# Interface variants of a minibinder against a DUF465 domain-containing protein

The starting design was an 83-residue minibinder that set two helices against a bacterial DUF465 domain-containing protein.

Target sequence: MDEDLIAELEEKLIRLREEHQDMDHAIDRVMAQQPIDFVAVQRMKKRKLQLKDMINKIESEMLPDIIA

Starting design: SIRSQIEQVVEQAEATVRNHPPAEARPYLRIDIEVLETDLAHLQAMQAAGGGGEGLTLAEIAADIRMAREAIRELRRLLRRLQ

Predicted complex (target, then binder):
Amino acid sequence: MDEDLIAELEEKLIRLREEHQDMDHAIDRVMAQQPIDFVAVQRMKKRKLQLKDMINKIESEMLPDIIA
Amino acid sequence: SIRSQIEQVVEQAEATVRNHPPAEARPYLRIDIEVLETDLAHLQAMQAAGGGGEGLTLAEIAADIRMAREAIRELRRLLRRLQ
Repeated sequence: MDEDLIAELEEKLIRLREEHQDMDHAIDRVMAQQPIDFVAVQRMKKRKLQLKDMINKIESEMLPDIIA
Repeated sequence: SIRSQIEQVVEQAEATVRNHPPAEARPYLRIDIEVLETDLAHLQAMQAAGGGGEGLTLAEIAADIRMAREAIRELRRLLRRLQ
């Protein structure tokens, strides 16, 4: 894996981790409101799962190269 | 409305099962169950407080609780079939 590809993947991980954290905060904000919009919470939790899966896939592609 | 939101969660859960292989559908269905369980806990808290939350009568809260429980049972049945 060349250095330019590694740098692109690392930058993408940063963006995805930030989006995942922003989604956590957005869910908390919706849950704090009255009335609670549970359909919105459902969509946000599903997006958070998708973000986690993308992060895990990229980390798996990079982690074996970093064992040493 | 709370009733309409419960129905939308169930409808989307059924669509997820139709449109995805079981391995992809299972974690999404677990999220749907979690959301309904949170909704149920909210309804039960309103009932314990004597109603009036969100403009609902005690009778309406009781009906929504029954609907949420039935929805959770249905989604748990769907989840078992995916295994």

Binder helix 2 ran along the target helix bearing Phe38, Gln42, Lys45, Lys46 and Leu49, while helix 1 met the target around Val39 and Gln42. Binder His42 and Glu54 reached an adjoining target loop. All structures and outcomes were computed, and none was measured in an experiment. Each variant was made from the best design so far, the incumbent, and compared with it.

## 1. D39N

Asp39, in binder helix 2, rested against target Phe38. Its amide counterpart finished level with the starting design in the prediction and was not kept. The binder adopted a different pose, in which Asn39 touched target Pro35, Ile36 and Phe38 and hydrogen-bonded to the Ile36 backbone, without net benefit.

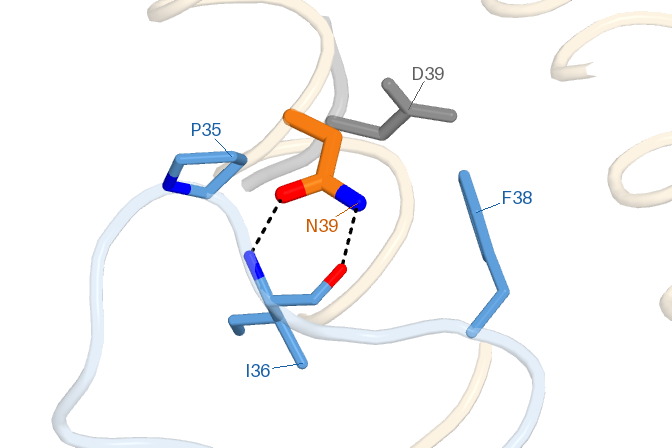
D39N near target Pro35, Ile36 and Phe38, with the old binder laid onto the new pose (old side chain gray, new orange, target residues blue). The close-ups each come from a single predicted structure, whose polar contacts are dashed; the description keeps to bonds found in a majority of the models.

## 2. Q8E/E34D

Binder Gln8, in helix 1, contacted target Val39, and Glu34, in helix 2, formed a salt bridge with target Lys45. The variant came out far behind in the prediction and could not be placed reliably. The shorter aspartate may have fallen short of the lysine, although the new charge at position 8 could also have contributed.

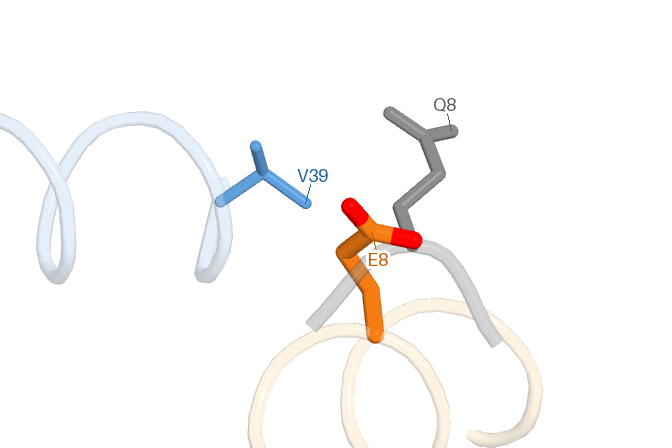
Q8E beside target Val39.

## 3. Q5F/V35M

Binder Gln5 hydrogen-bonded to the backbone of target Phe38 and Val39, while binder Val35 lay against target Phe38 and Gln42. This pair underperformed severely in silico, leaving the binding mode uncertain. Phenylalanine cannot make those hydrogen bonds, and methionine may have been too long for the valine site, but the effects were not separated.

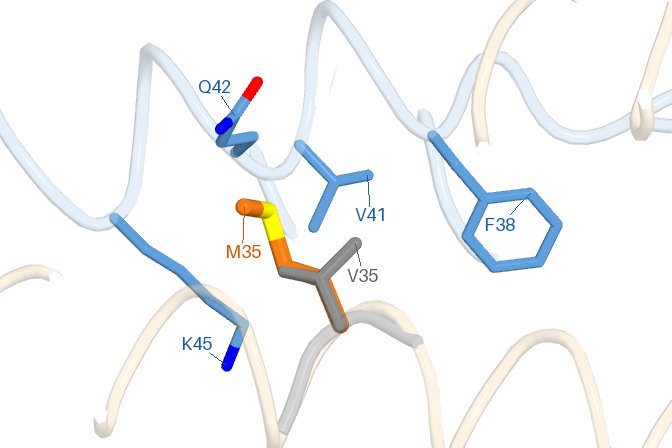
V35M laid onto the earlier pose, with target Phe38, Val41, Gln42 and Lys45.

## 4. E34S

Serine replaced binder Glu34, the partner of target Lys45. The prediction put the variant far behind the incumbent. No dependable complex emerged, plausibly because a short, neutral side chain could not replace the salt bridge.

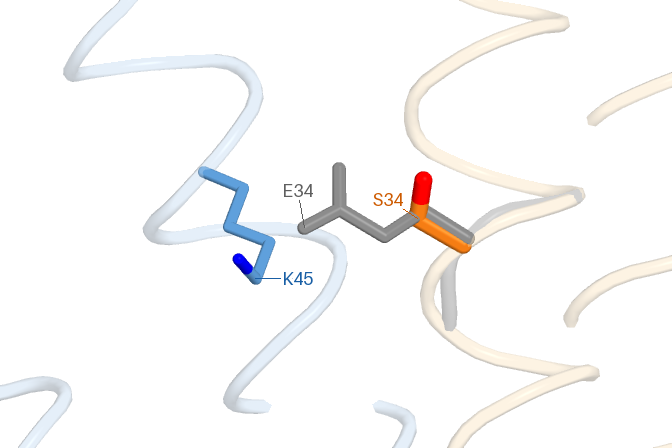
E34S laid onto the earlier pose, beside target Lys45.

## 5. T16D

Thr16, in binder helix 1, only grazed target Lys46. With aspartate there, the design outperformed the incumbent in silico by a wide margin, and T16D was carried forward. Asp16 formed a salt bridge with that lysine, which already paired with binder Asp32, and the backbone of binder Val9 gained a hydrogen bond to target Gln42. Engaging the positive charge from both helices probably steadied the interface.

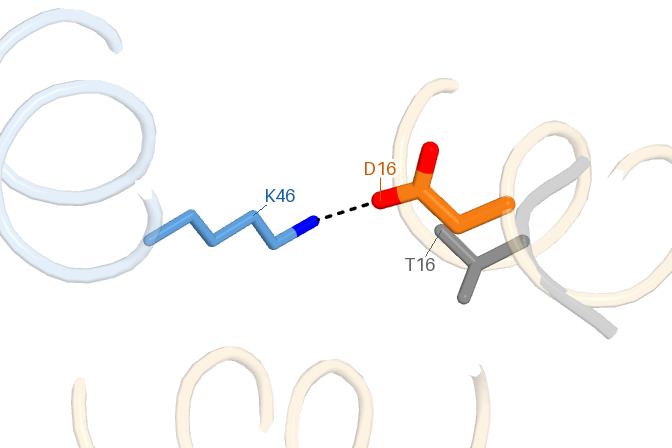
T16D beside target Lys46.

## 6. V35F

Binder Val35 sat in the middle of the interface, against target Phe38 and Gln42. Phenylalanine left the design far behind the T16D incumbent in the prediction. Its placement was unresolved, and the ring was probably too bulky, a reading consistent with the earlier variant containing V35M.

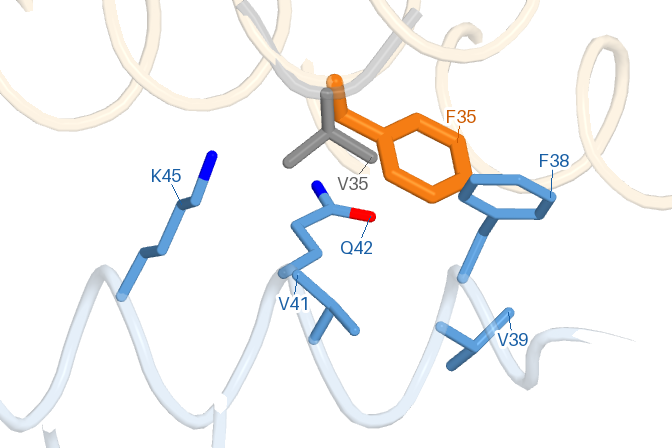
V35F among target Phe38, Val39, Val41, Gln42 and Lys45.

## 7. A13H

Ala13, in binder helix 1, made only glancing contact with target Gln42. In silico, the histidine variant underperformed heavily and gave no trustworthy arrangement. So slight a contact does not explain the result, though a larger residue might have disturbed the packing of the binder's own helices.

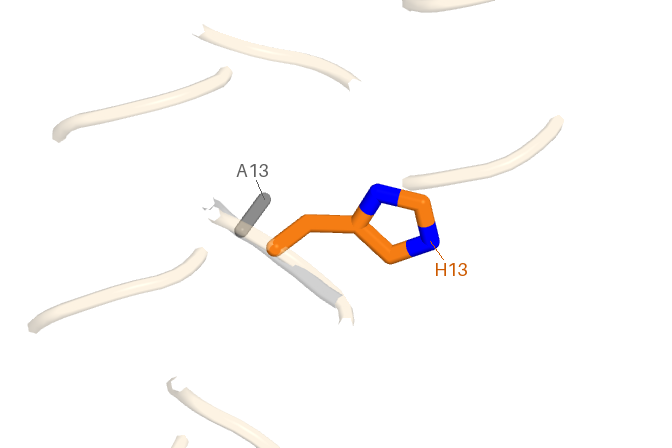
A13H laid onto the earlier pose, with no target residue near enough to draw.

## 8. E34H

This mutation exchanged the binder carboxylate facing target Lys45 for an imidazole. The variant fell far behind in the prediction, with no well-defined docking. Histidine is larger than serine but likewise lacks a negative charge, suggesting that the lost salt bridge mattered in both cases.

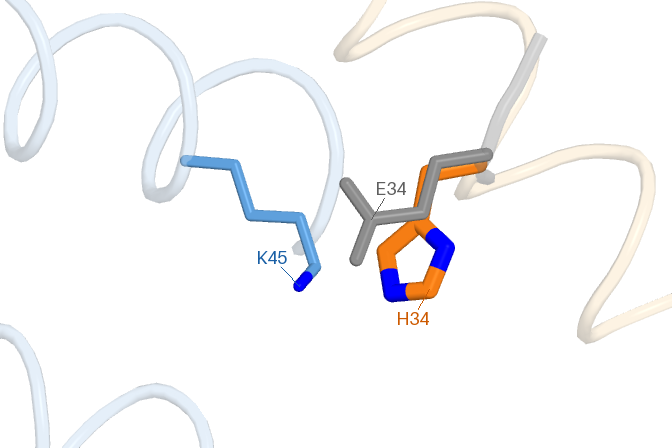
E34H laid onto the earlier pose, beside target Lys45.

## 9. I31Y

Ile31, in binder helix 2, nestled among target Lys45, Lys46 and Leu49. Tyrosine greatly underperformed it in silico, and the new contacts could not be assigned. The leucine and the hydrocarbon stems of the lysines likely suited a compact aliphatic residue and left little room for a phenol ring.

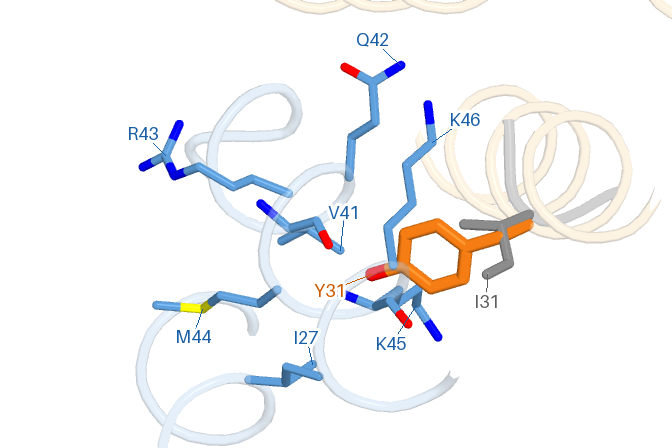
I31Y laid onto the earlier pose, with target residues including Gln42, Lys45 and Lys46.

## 10. D39E

Binder Asp39, next to target Phe38, was lengthened by a methylene group. The computed outcome was essentially unchanged, and the incumbent stayed. Glu39 touched the same residue, suggesting that side-chain length mattered little here.

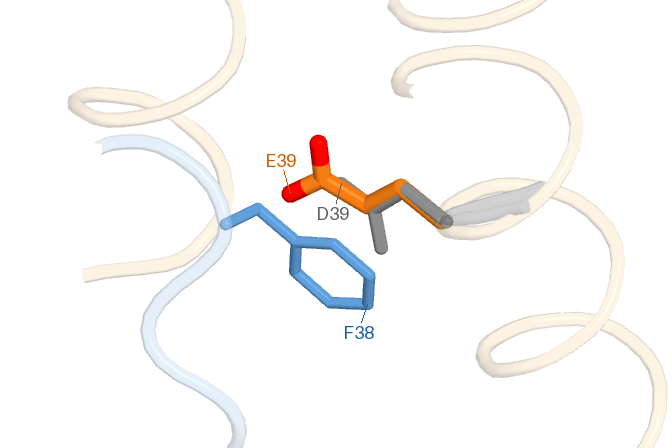
D39E beside target Phe38.

## 11. Y28R

In the incumbent, binder Tyr28 leaned on target Lys46 and Leu49 and hydrogen-bonded to target Gln50. The arginine variant came out far behind in the prediction and lacked a credible bound structure. Losing the aromatic surface was a likely cause, perhaps compounded by a positive charge next to the lysine.

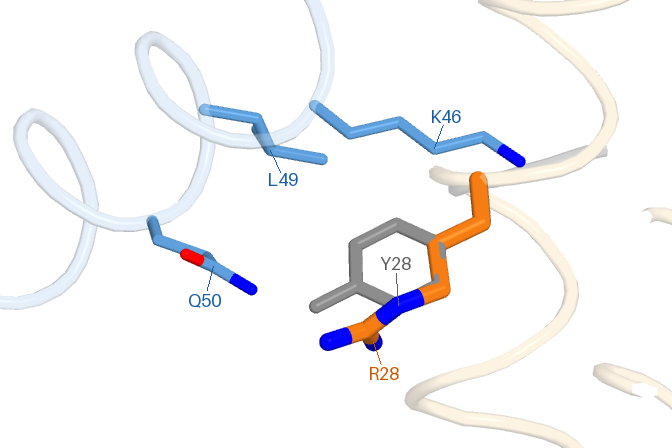
Y28R laid onto the earlier pose, with target Lys46, Leu49 and Gln50.

## 12. D32E

Binder Asp32 made a hydrogen bond to target Gln42 and a salt bridge with target Lys46. Extending it to glutamate caused the design to underperform sharply in silico. Glu32 kept both interactions and also pressed against Gln42, but the bond between that target residue and the binder's Val9 backbone disappeared. The extra length may have upset a closely fitted polar network.

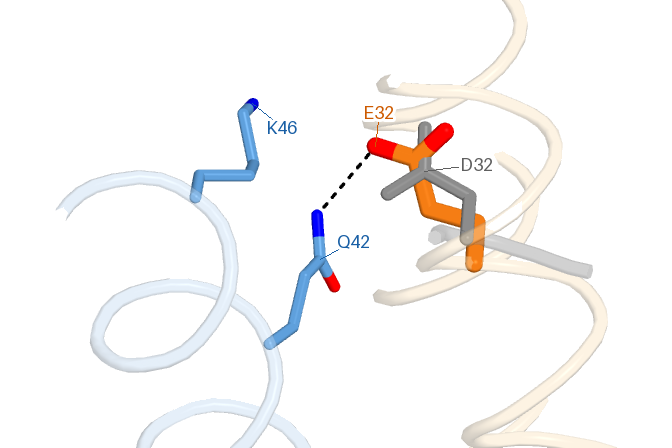
D32E with target Gln42 and Lys46.

## 13. D39S

Serine took the place of binder Asp39 beside target Phe38. The variant roughly matched the incumbent in the prediction and was not retained. Ser39 preserved the contact, and binder Glu34 gained packing against target Lys45. The charge at position 39 appeared dispensable.

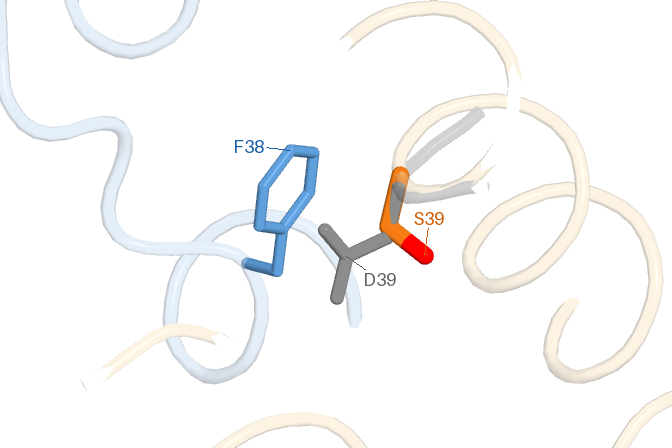
D39S beside target Phe38.

## 14. Q12N/D39M

Binder Gln12 lay against target Gln42, and binder Asp39 against target Phe38. Together the mutations came out ahead in the prediction, and both joined T16D in the incumbent. Asn12 kept its contact and added a hydrogen bond to target Gln42, while Met39 stayed on target Phe38. Binder Val35 and Thr38 lost contact with that phenylalanine, as did binder Gln5 with target Asp37. The new hydrogen bond, a more hydrophobic neighbor for the ring, or both could account for the gain, since neither mutation was tested alone.

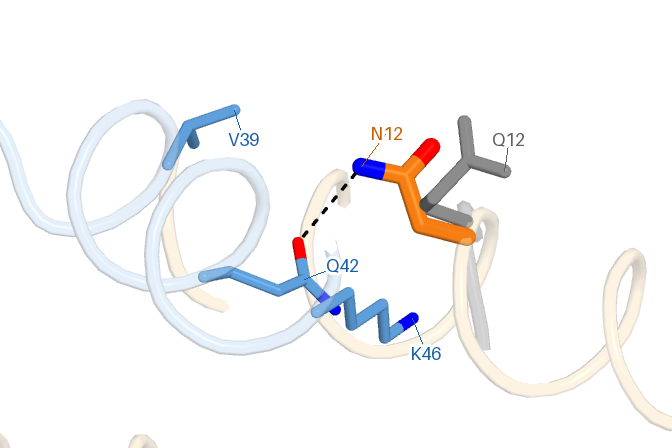
Q12N with target Val39, Gln42 and Lys46.

## 15. V9L/Y28D

Binder Val9 touched target Gln42 and hydrogen-bonded to it through the backbone, while binder Tyr28 engaged target Lys46, Leu49 and Gln50. The variant underperformed the new incumbent by a large margin in silico. Leu9 kept the contact without the hydrogen bond, and Asp28 formed salt bridges with target Lys48 and Lys52 instead of the tyrosine's interactions. These new pairs may have drawn the binder out of register, though the larger leucine could share responsibility.

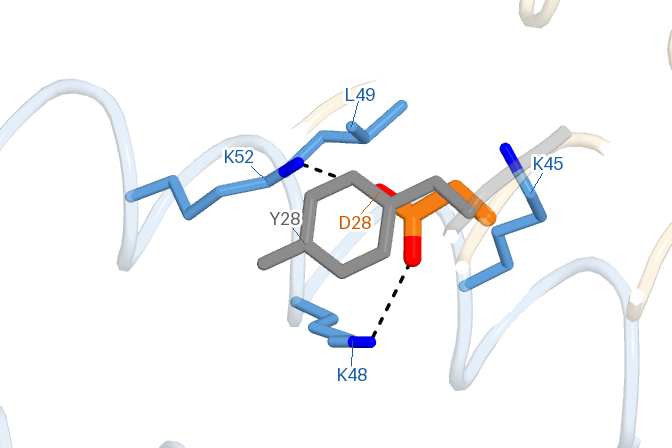
Y28D with target Lys45, Lys48, Leu49 and Lys52, the old binder laid onto the new pose.

## 16. D32Y/E34S

Binder Asp32 bonded to target Gln42 and Lys46, and binder Glu34 paired with target Lys45. Replacing both put the design behind the incumbent in the prediction. Tyr32 merely rested on target Gln42, and Ser34 scarcely reached target Lys45. The binder also lost its Val9 backbone hydrogen bond and the contact of Ile31 with target Lys46. Removing the salt bridges probably contributed, but the contacts do not explain why the setback was milder than for E34S alone in the starting design.

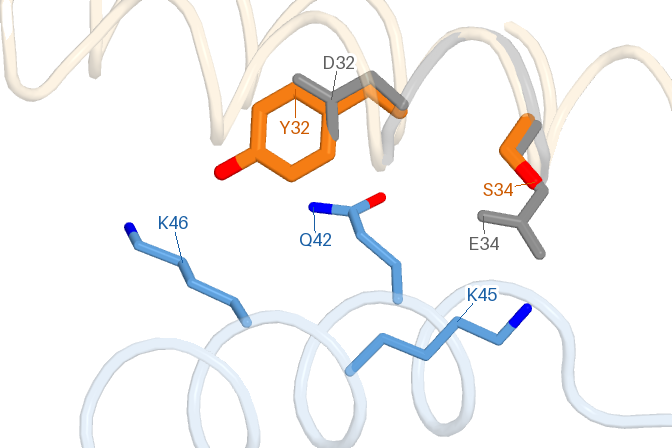
D32Y/E34S with target Gln42, Lys45 and Lys46.

## The best design and what the target favors

The best design carried Q12N/T16D/D39M. It far outperformed the starting design in silico, and its interface was predicted with confidence.

Final sequence: SIRSQIEQVVENAEADVRNHPPAEARPYLRIDIEVLETMLAHLQAMQAAGGGGEGLTLAEIAADIRMAREAIRELRRLLRRLQ

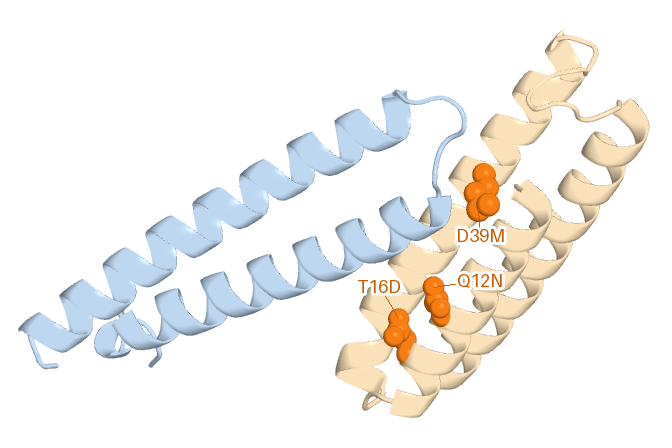
The final complex, with the target pale blue, the binder pale orange and the Q12N/T16D/D39M side chains as orange spheres.

The predictions favored acidic binder residues facing the target's lysines: Asp16 and Asp32 for Lys46, and Glu34 for Lys45. Reach appeared to matter alongside charge, since glutamate could not stand in at position 32. Target Gln42 was best served by hydrogen bonds from binder Asp32, Asn12 and the Val9 backbone, although Asn12 was assessed only together with Met39.

Around this polar core, the preferred binder kept compact aliphatic side chains at Ile31 and Val35, aromatic Tyr28 against target Leu49, and the Gln5 amide on the target backbone, with the evidence for Gln5 limited to a double mutation. Binder position 39, beside target Phe38, accepted acidic, neutral polar and hydrophobic residues. The predictions argued against bulky rings at binder positions 13, 31 and 35, charged replacements for Tyr28, and removing or resizing the acids at positions 32 and 34.